Fitting a small helical binder to a NUDIX protein

How does a small helical protein hold on to a surface that is partly greasy and partly charged? This site, on a NUDIX domain-containing protein from the Rhizobium/Agrobacterium group, posed that problem: leucines, alanines and a tryptophan lay beside aspartates, a glutamate and arginines. Covering nonpolar groups releases water, but covering a charge without offering it a partner carries a cost.

The target had this sequence: MLSAGLRSDTHLTHKDGPMNDELKPWSVTASRITYEDRWIRVRSDDCITADGIVVAPFHVLDYPDWINVIPVMPDGRVLLTREYRHGRGEIVLGLVAGSLEPGDSKTGDAAMAAAERELREETGYQASTFVKLLTSYPNAASHSNMVTSWLALGLSRAGEPSFDPGEKVELLFADLAAILGELQSGAVIMQSMHVAALYAAESWLRRQASESLK

The starting design was a 63-residue minibinder: MRSAELDRYIKELQRKERQLREAIKEREESGGDNAALDERIENIEIQIIFIIYMIRRLEAEEQ

A model of the two together, with the target as the first chain:
């Protein structure tokens, strides 16, 4: 009788019954680009809620979709990055990551193509297999984009890294269980999209190892 | 101090490593192109990665 679908008897139910019978999206009455340059695009919407409350302006950061990648080495360690992130003003641990670009959609899954390209560019590796781990919102309150997280397997060296001007990325190998322990203890802090991807990768690898015992 | 679970993965690693050595030997003896054997070897190598990850995790829990 157990089901994975979304129904009235599934894992999602209303806690105290409908307190708000009609949760609905807002209506957008006007929309304009209030700032745009090479790096950022701000869309500002004038909105009205379903019950008539004016919310204006509401600023949305209009980003392309993103990807991140967890490459798994033959010895089971994962490849991490160290990179300066100006939003924090710090050098932080992270993952291979980047935006989808127009060329990524030419032959199939644009997010997978972006993952392959960013892996090659930032590390010089290619992979024989990409596994989609999850899709998430970086910030649904104010960002328009999604992130798709990938596990990369069957790595081989394809060349030298190729960085954009001003971009510097250091590469590190890490024991996945150890880095997750450091994230959980607070000894290491990463962007939430990287944390989610690392936990999803660990869950996937454990399932595959368990399947190999059958 | 090794758990039974860790022991199972270590034994599975040994089994997969034997399978890999046999597949590589067969590939070397086949000569020329052999996509089926190349795919089998890669699949075994990937399975070994899953097992090594689990061994590393279980060993870390014992420390």
């Amino acid at each position: 009788m157990l089901s994975a679908g979304l129904r009235s008897d599934t894992h999602l139910t209303h806690k105290d019954g409908p307190m708000n019978d009609e949760l609905k999206p807002w209506s957008v009455t006007a929309s304009r680009i209030t700032y745009e340059d090479r790096w950022i695009r701000v869309r500002s919407d004038d909105c009205i809620t379903a019950d008539g409350i004016v919310v204006a302006p509401f600023h949305v950061l209009d980003y392309p979709d993103w990807i991140n990648v967890i490459p798994v080495m033959p010895d089971g360690r994962v490849l991490l990055t160290r990179e300066y992130r100006h939003g924090r003003g710090e050098i932080v641990l992270g993952l291979v990551a980047g935006s989808l670009e127009p060329g990524d959609s030419k032959t199939g899954d644009a997010a997978m193509a972006a993952a392959e390209r960013e892996l090659r560019e930032e590390t010089g590796y290619q992979a024989s297999t990409f596994v989609k781990l999850l899709t998430s919102y970086p910030n649904a309150a104010s960002h328009s984009n999604m992130v798709t997280s990938w596990l990369a397997l069957g790595l081989s060296r394809a060349g030298e890294p190729s960085f954009d001007p001003g971009e510097k990325v250091e590469l590190l190998f890490a024991d996945l269980a150890a880095i997750l322990g450091e994230l959980q203890s607070g000894a290491v802090i990463m962007q939430s999209m990287h944390v989610a991807a690392l936990y999803a990768a660990e869950s996937w690898l454990r399932r595959q190892a368990s399947e190999s015992l059958k | 101090m090794r758990s039974a679970e860790l022991d199972r993965y270590i034994k599975e690693l040994q089994r997969k490593e034997r399978q890999l050595r046999e597949a590589i030997k067969e590939r070397e003896e086949s000569g020329g192109d052999n996509a089926a054997l190349d795919e089998r070897i890669e699949n075994i190598e990937i399975q070994i990665i899953f097992i090594i990850y689990m061994i590393r995790r279980l060993e870390a829990e014992e420390q």

Its second helix made most of the contacts, while its first reached the target's final helix. Every structure and outcome here was computed rather than measured, with each substitution judged from a prediction of the complex. Each candidate was built on the running best and compared with it.

The first candidate changed the binder's arginine 57 to tryptophan. The arginine had touched the target's Ala177 and formed a salt bridge with Glu202, close to the like charge of Arg206. The substitution was predicted to be damaging, and no reliable binding arrangement emerged. Losing the salt bridge probably mattered, although the ring's bulk may also have interfered.

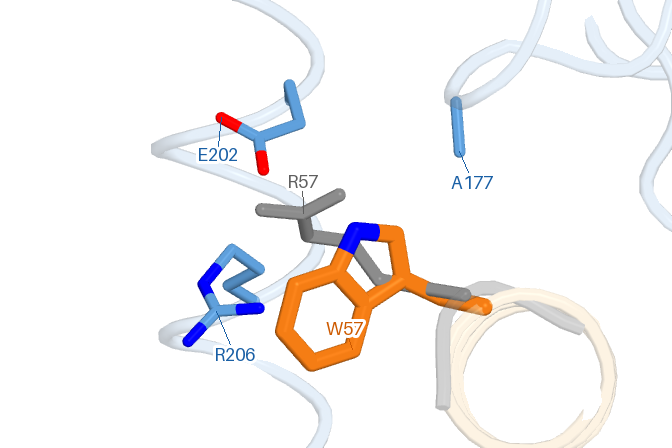
Arginine 57 to tryptophan near the target's Ala177, Glu202 and Arg206, with the old side chain gray, the new one orange and target residues blue. Dashes in these pictures mark polar contacts in a single prediction; a bond that most other predictions lack is treated as absent in the text.

On the first helix, arginine 8 to asparagine replaced a residue that only grazed the target's Leu213. This was predicted to be tolerated. The asparagine found no lasting partner, and the binder shifted: its Tyr9 and Glu12 lost contact while its second helix gained some, perhaps in compensation. The starting design remained the running best.

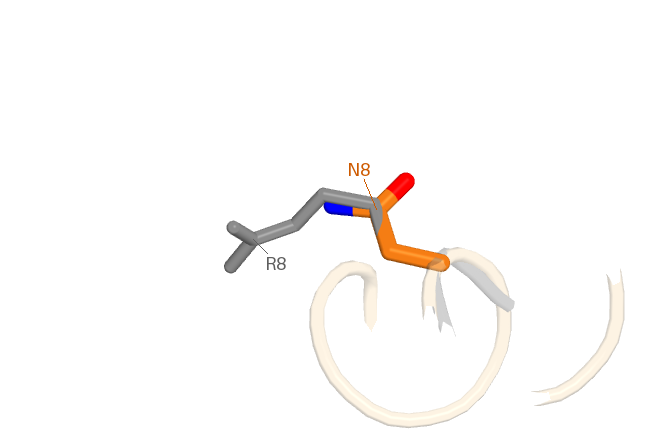
Arginine 8 to asparagine in overlaid binders, with no target residue near enough to draw.

Next came tyrosine 53 to glutamate. The tyrosine had rested against the target's Leu176, Glu202 and Leu205, and was hydrogen-bonded to Glu202. The predicted effect was severely damaging, leaving the binder's placement uncertain. A carboxylate would presumably cover the leucines poorly and repel the target's glutamate.

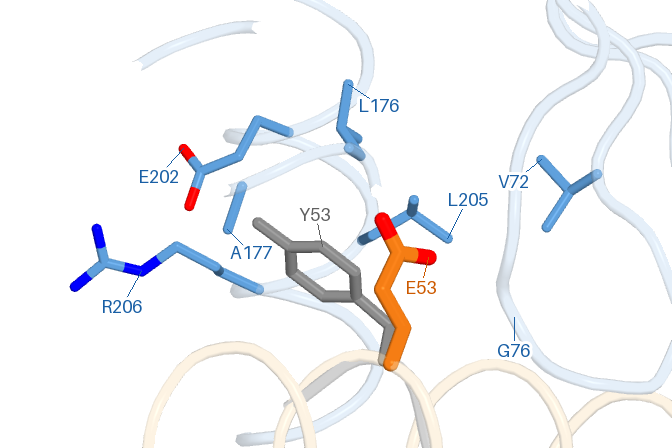
Tyrosine 53 to glutamate, overlaid near the target's Leu176, Glu202 and Leu205.

The binder's isoleucine 49, which lay against the target's Pro74, was then changed to tyrosine. The prediction called this damaging and gave no dependable geometry for the complex. There may have been too little room for a ring beside that loop.

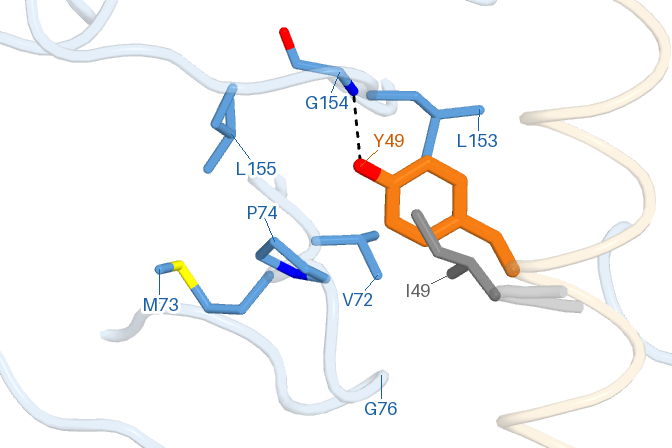
Isoleucine 49 to tyrosine beside the target's Val72, Pro74 and Leu153.

Tyrosine 53 to methionine revisited the side chain facing the target's Leu176, Glu202 and Leu205. It was predicted to be damaging, and the binder could not be placed with confidence. Nonpolar character alone seemed insufficient, since a flexible thioether supplies neither the broad ring nor the hydroxyl.

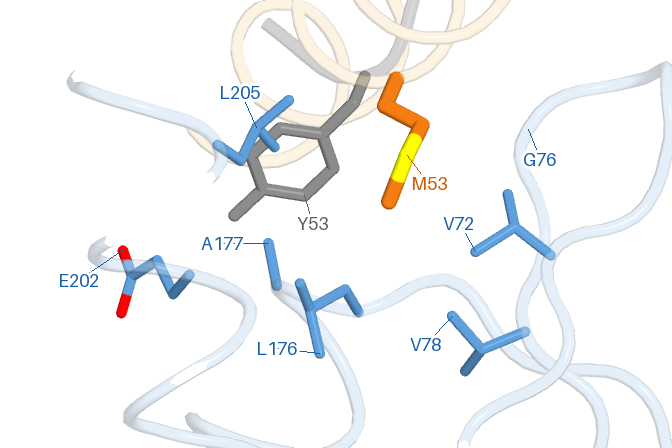
Tyrosine 53 to methionine near the target's Leu176, Glu202 and Leu205.

Near the end of the second helix, alanine 60, which had no consistent contact, was changed to tyrosine. This was predicted to be strongly advantageous and became the running best. The ring lay over the target's Ala177 and Ala178, probably extending the buried surface, as alanines leave room for a flat partner. Elsewhere, the binder's Tyr9 gained a hydrogen bond to the backbone of the target's Ser210, and the binder's Tyr53 stopped packing against Glu202.

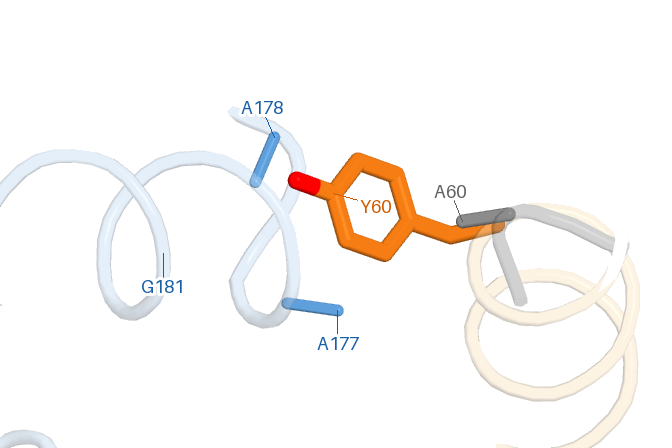
Alanine 60 to tyrosine beside the target's Ala177, Ala178 and Gly181.

With Tyr60 in place, the next candidate changed isoleucine 49 to threonine. The isoleucine by then touched the target's Val72 and Pro74. The substitution was predicted to be advantageous, and it was kept. Threonine only brushed the target's Val72, Met73, Pro74 and Gly76, and the binder's Tyr53 lost its hydrogen bond to Glu202. Those contacts did not explain the gain, but together with the tyrosine result it suggested a tight space.

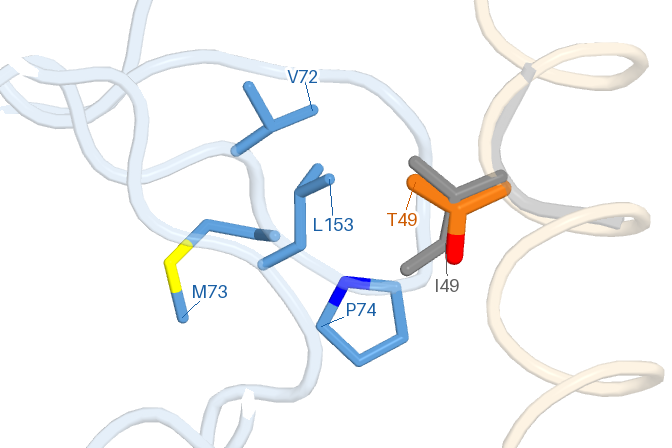
Isoleucine 49 to threonine near the target's Val72, Met73 and Pro74.

Tyrosine 53 to histidine altered the ring resting on the target's Leu176 and Leu205. The prediction was that this would be severely damaging. Yet histidine touched both leucines and restored the hydrogen bond to Glu202, while the binder's Glu12 and Arg57 gained contacts. A tally of contacts would therefore have misled. Across the replacements tried, the likeliest reading was that this position needed a large, mostly nonpolar ring.

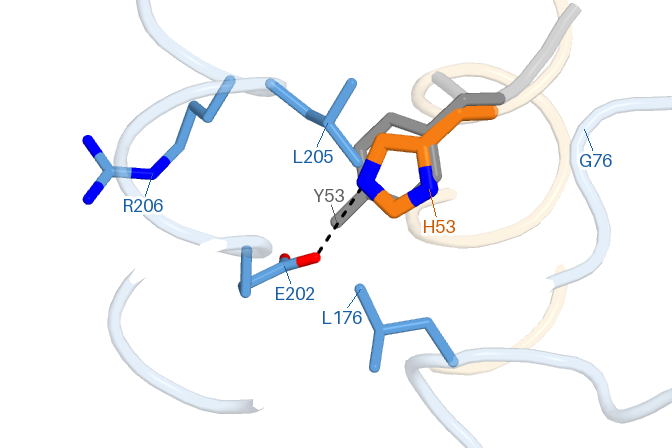
Tyrosine 53 to histidine among the target's Leu176, Glu202 and Leu205.

Isoleucine 52 to valine shortened a binder side chain lying against the target's Asp75. The change was predicted to be tolerated, and the running best stood. Valine kept that contact, so the extra carbon apparently contributed little. The binder's Tyr53 and Arg57 also came to touch the target's Arg206.

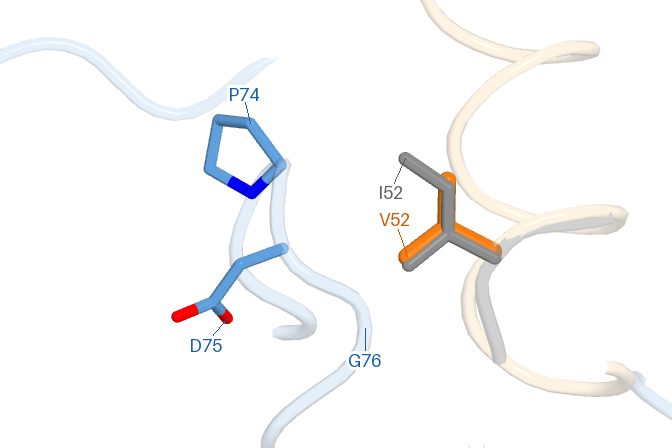
Isoleucine 52 to valine beside the target's Pro74, Asp75 and Gly76.

Then came phenylalanine 50 to isoleucine. The ring had spanned the target's Leu153, Trp204, Leu205, Gln208 and Ala209. Predicted to be advantageous, this candidate became the running best. Isoleucine retained only Trp204, Gln208 and Ala209, while the binder's Arg57 came against the target's Arg206. A more compact side chain may have let the helix settle more comfortably.

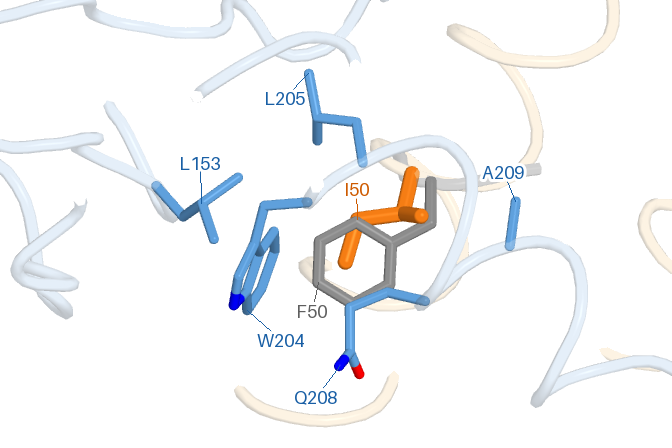
Phenylalanine 50 to isoleucine near the target's Leu153, Trp204, Leu205, Gln208 and Ala209.

Back on the first helix, glutamate 12, which leaned on the target's Leu213, was changed to glutamine. The prediction was essentially unchanged, so the substitution was tolerated but not kept. The amide maintained that contact and added a hydrogen bond to the backbone of Ser212. At an exposed edge, such a bond may merely replace one to water.

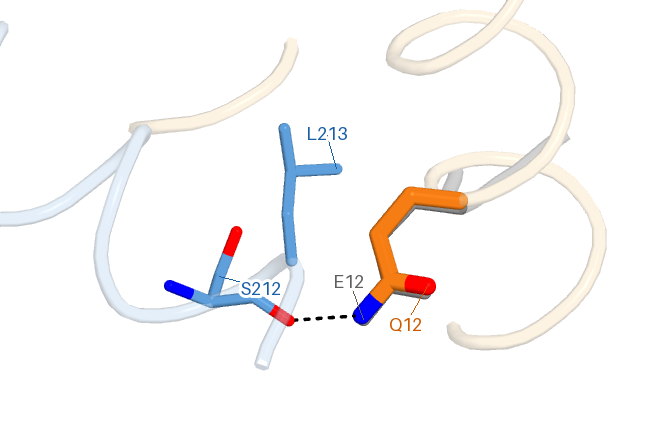
Glutamate 12 to glutamine beside the target's Ser212 and Leu213.

Isoleucine 50 to valine trimmed the side chain touching the target's Trp204, Gln208 and Ala209. This was predicted to be tolerated, and isoleucine stayed. Valine no longer reached Trp204, suggesting that a compact, branched shape mattered more than contact with the tryptophan.

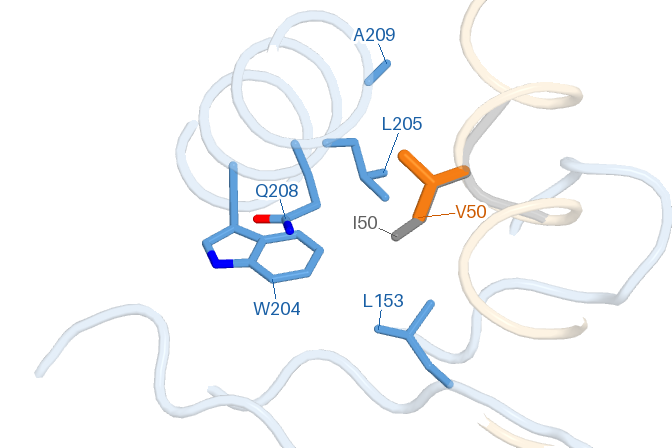
Isoleucine 50 to valine near the target's Trp204, Gln208 and Ala209.

Another candidate changed glutamate 12 to asparagine, again at the contact with the target's Leu213. It was predicted to be neutral and was not carried forward. Asparagine still touched the leucine and hydrogen-bonded to both the backbone and side chain of Ser212. As with glutamine, competition from water may have cancelled the benefit.

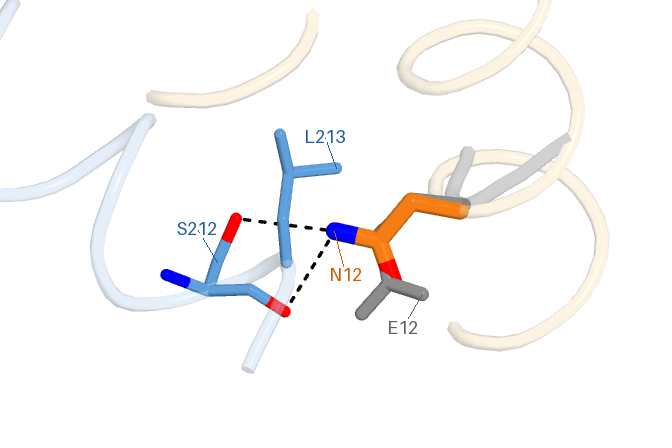
Glutamate 12 to asparagine beside the target's Ser212 and Leu213.

Isoleucine 46 to glutamine put a polar group where the binder met the target's Leu153 and Gly154. The exchange was predicted to be tolerated, leaving the running best in place. Glutamine still touched Leu153 and hydrogen-bonded to Ser128 and Thr129, while the binder's Ile50 also reached Leu153. The polar contacts plausibly offset the lost nonpolar surface.

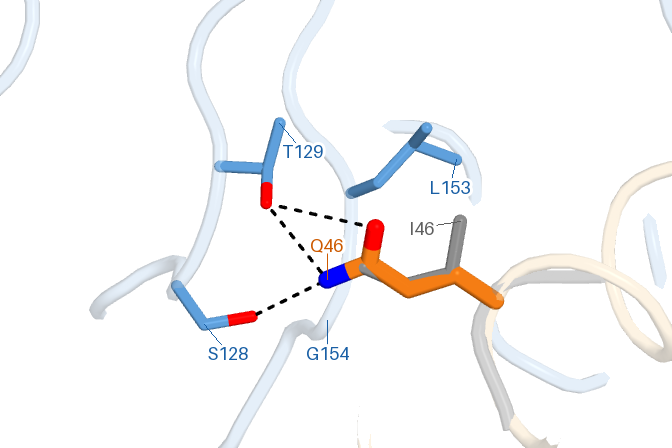
Isoleucine 46 to glutamine near the target's Ser128, Thr129, Leu153 and Gly154.

The binder's arginine 56 was changed to tyrosine. The arginine had formed a salt bridge with the target's Asp175 and a hydrogen bond to the backbone of Asp75, and lay against Gly76 and the like-charged Arg77. The substitution was predicted to be damaging and was dropped. Tyrosine merely skimmed the aspartates, so the lost polar interactions apparently outweighed any relief from repulsion.

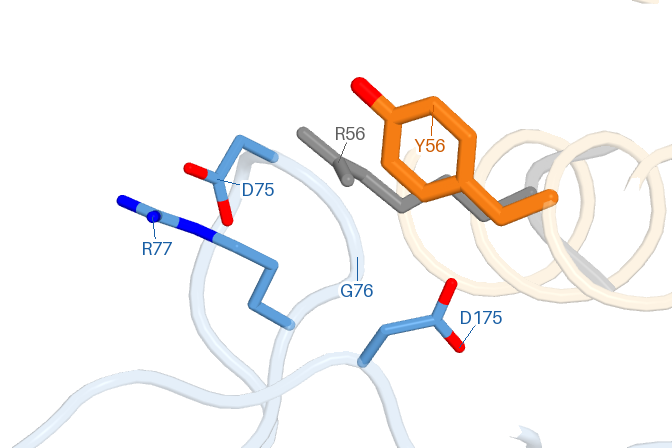
Arginine 56 to tyrosine among the target's Asp75, Gly76, Arg77 and Asp175.

The best design overall thus combined alanine 60 to tyrosine, isoleucine 49 to threonine and phenylalanine 50 to isoleucine. It was predicted to be far better than the start, with a confidently modelled interface in which Thr49 did rest against the target's Val72 and Pro74.

Its sequence was: MRSAELDRYIKELQRKERQLREAIKEREESGGDNAALDERIENIEIQITIIIYMIRRLEYEEQ

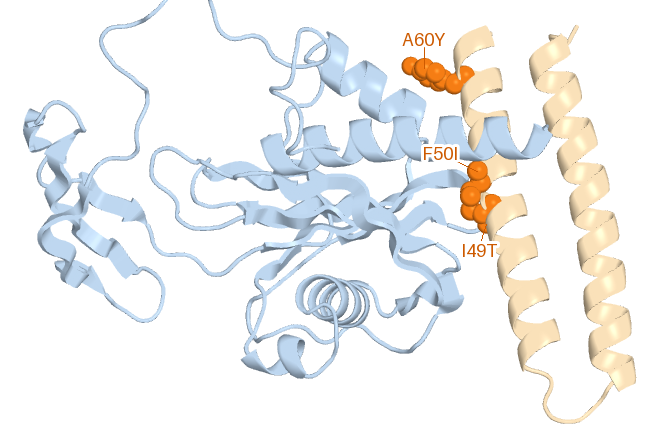
The final complex, with the target pale blue, the binder pale orange and the substituted side chains as orange spheres.

What, then, did this target want? The predictions favored tyrosine at binder position 53, against the target's Leu176 and Leu205, and at 60, over Ala177 and Ala178. They favored arginines at 56 and 57, paired with the target's Asp175 and Glu202, and compact branched residues between the helix and its partner surface: threonine at 49, and isoleucine or valine at 50. The binder's Tyr9 and Met54 also contacted the target but were never varied. Binder positions 8, 12, 46 and 52 accepted the alternatives tried, and added hydrogen bonds at 12 and 46 brought no clear gain. The predictions argued against large rings at 49 and 50, aromatic replacements for the arginines at 56 and 57, and giving up Tyr53 for glutamate, methionine or histidine.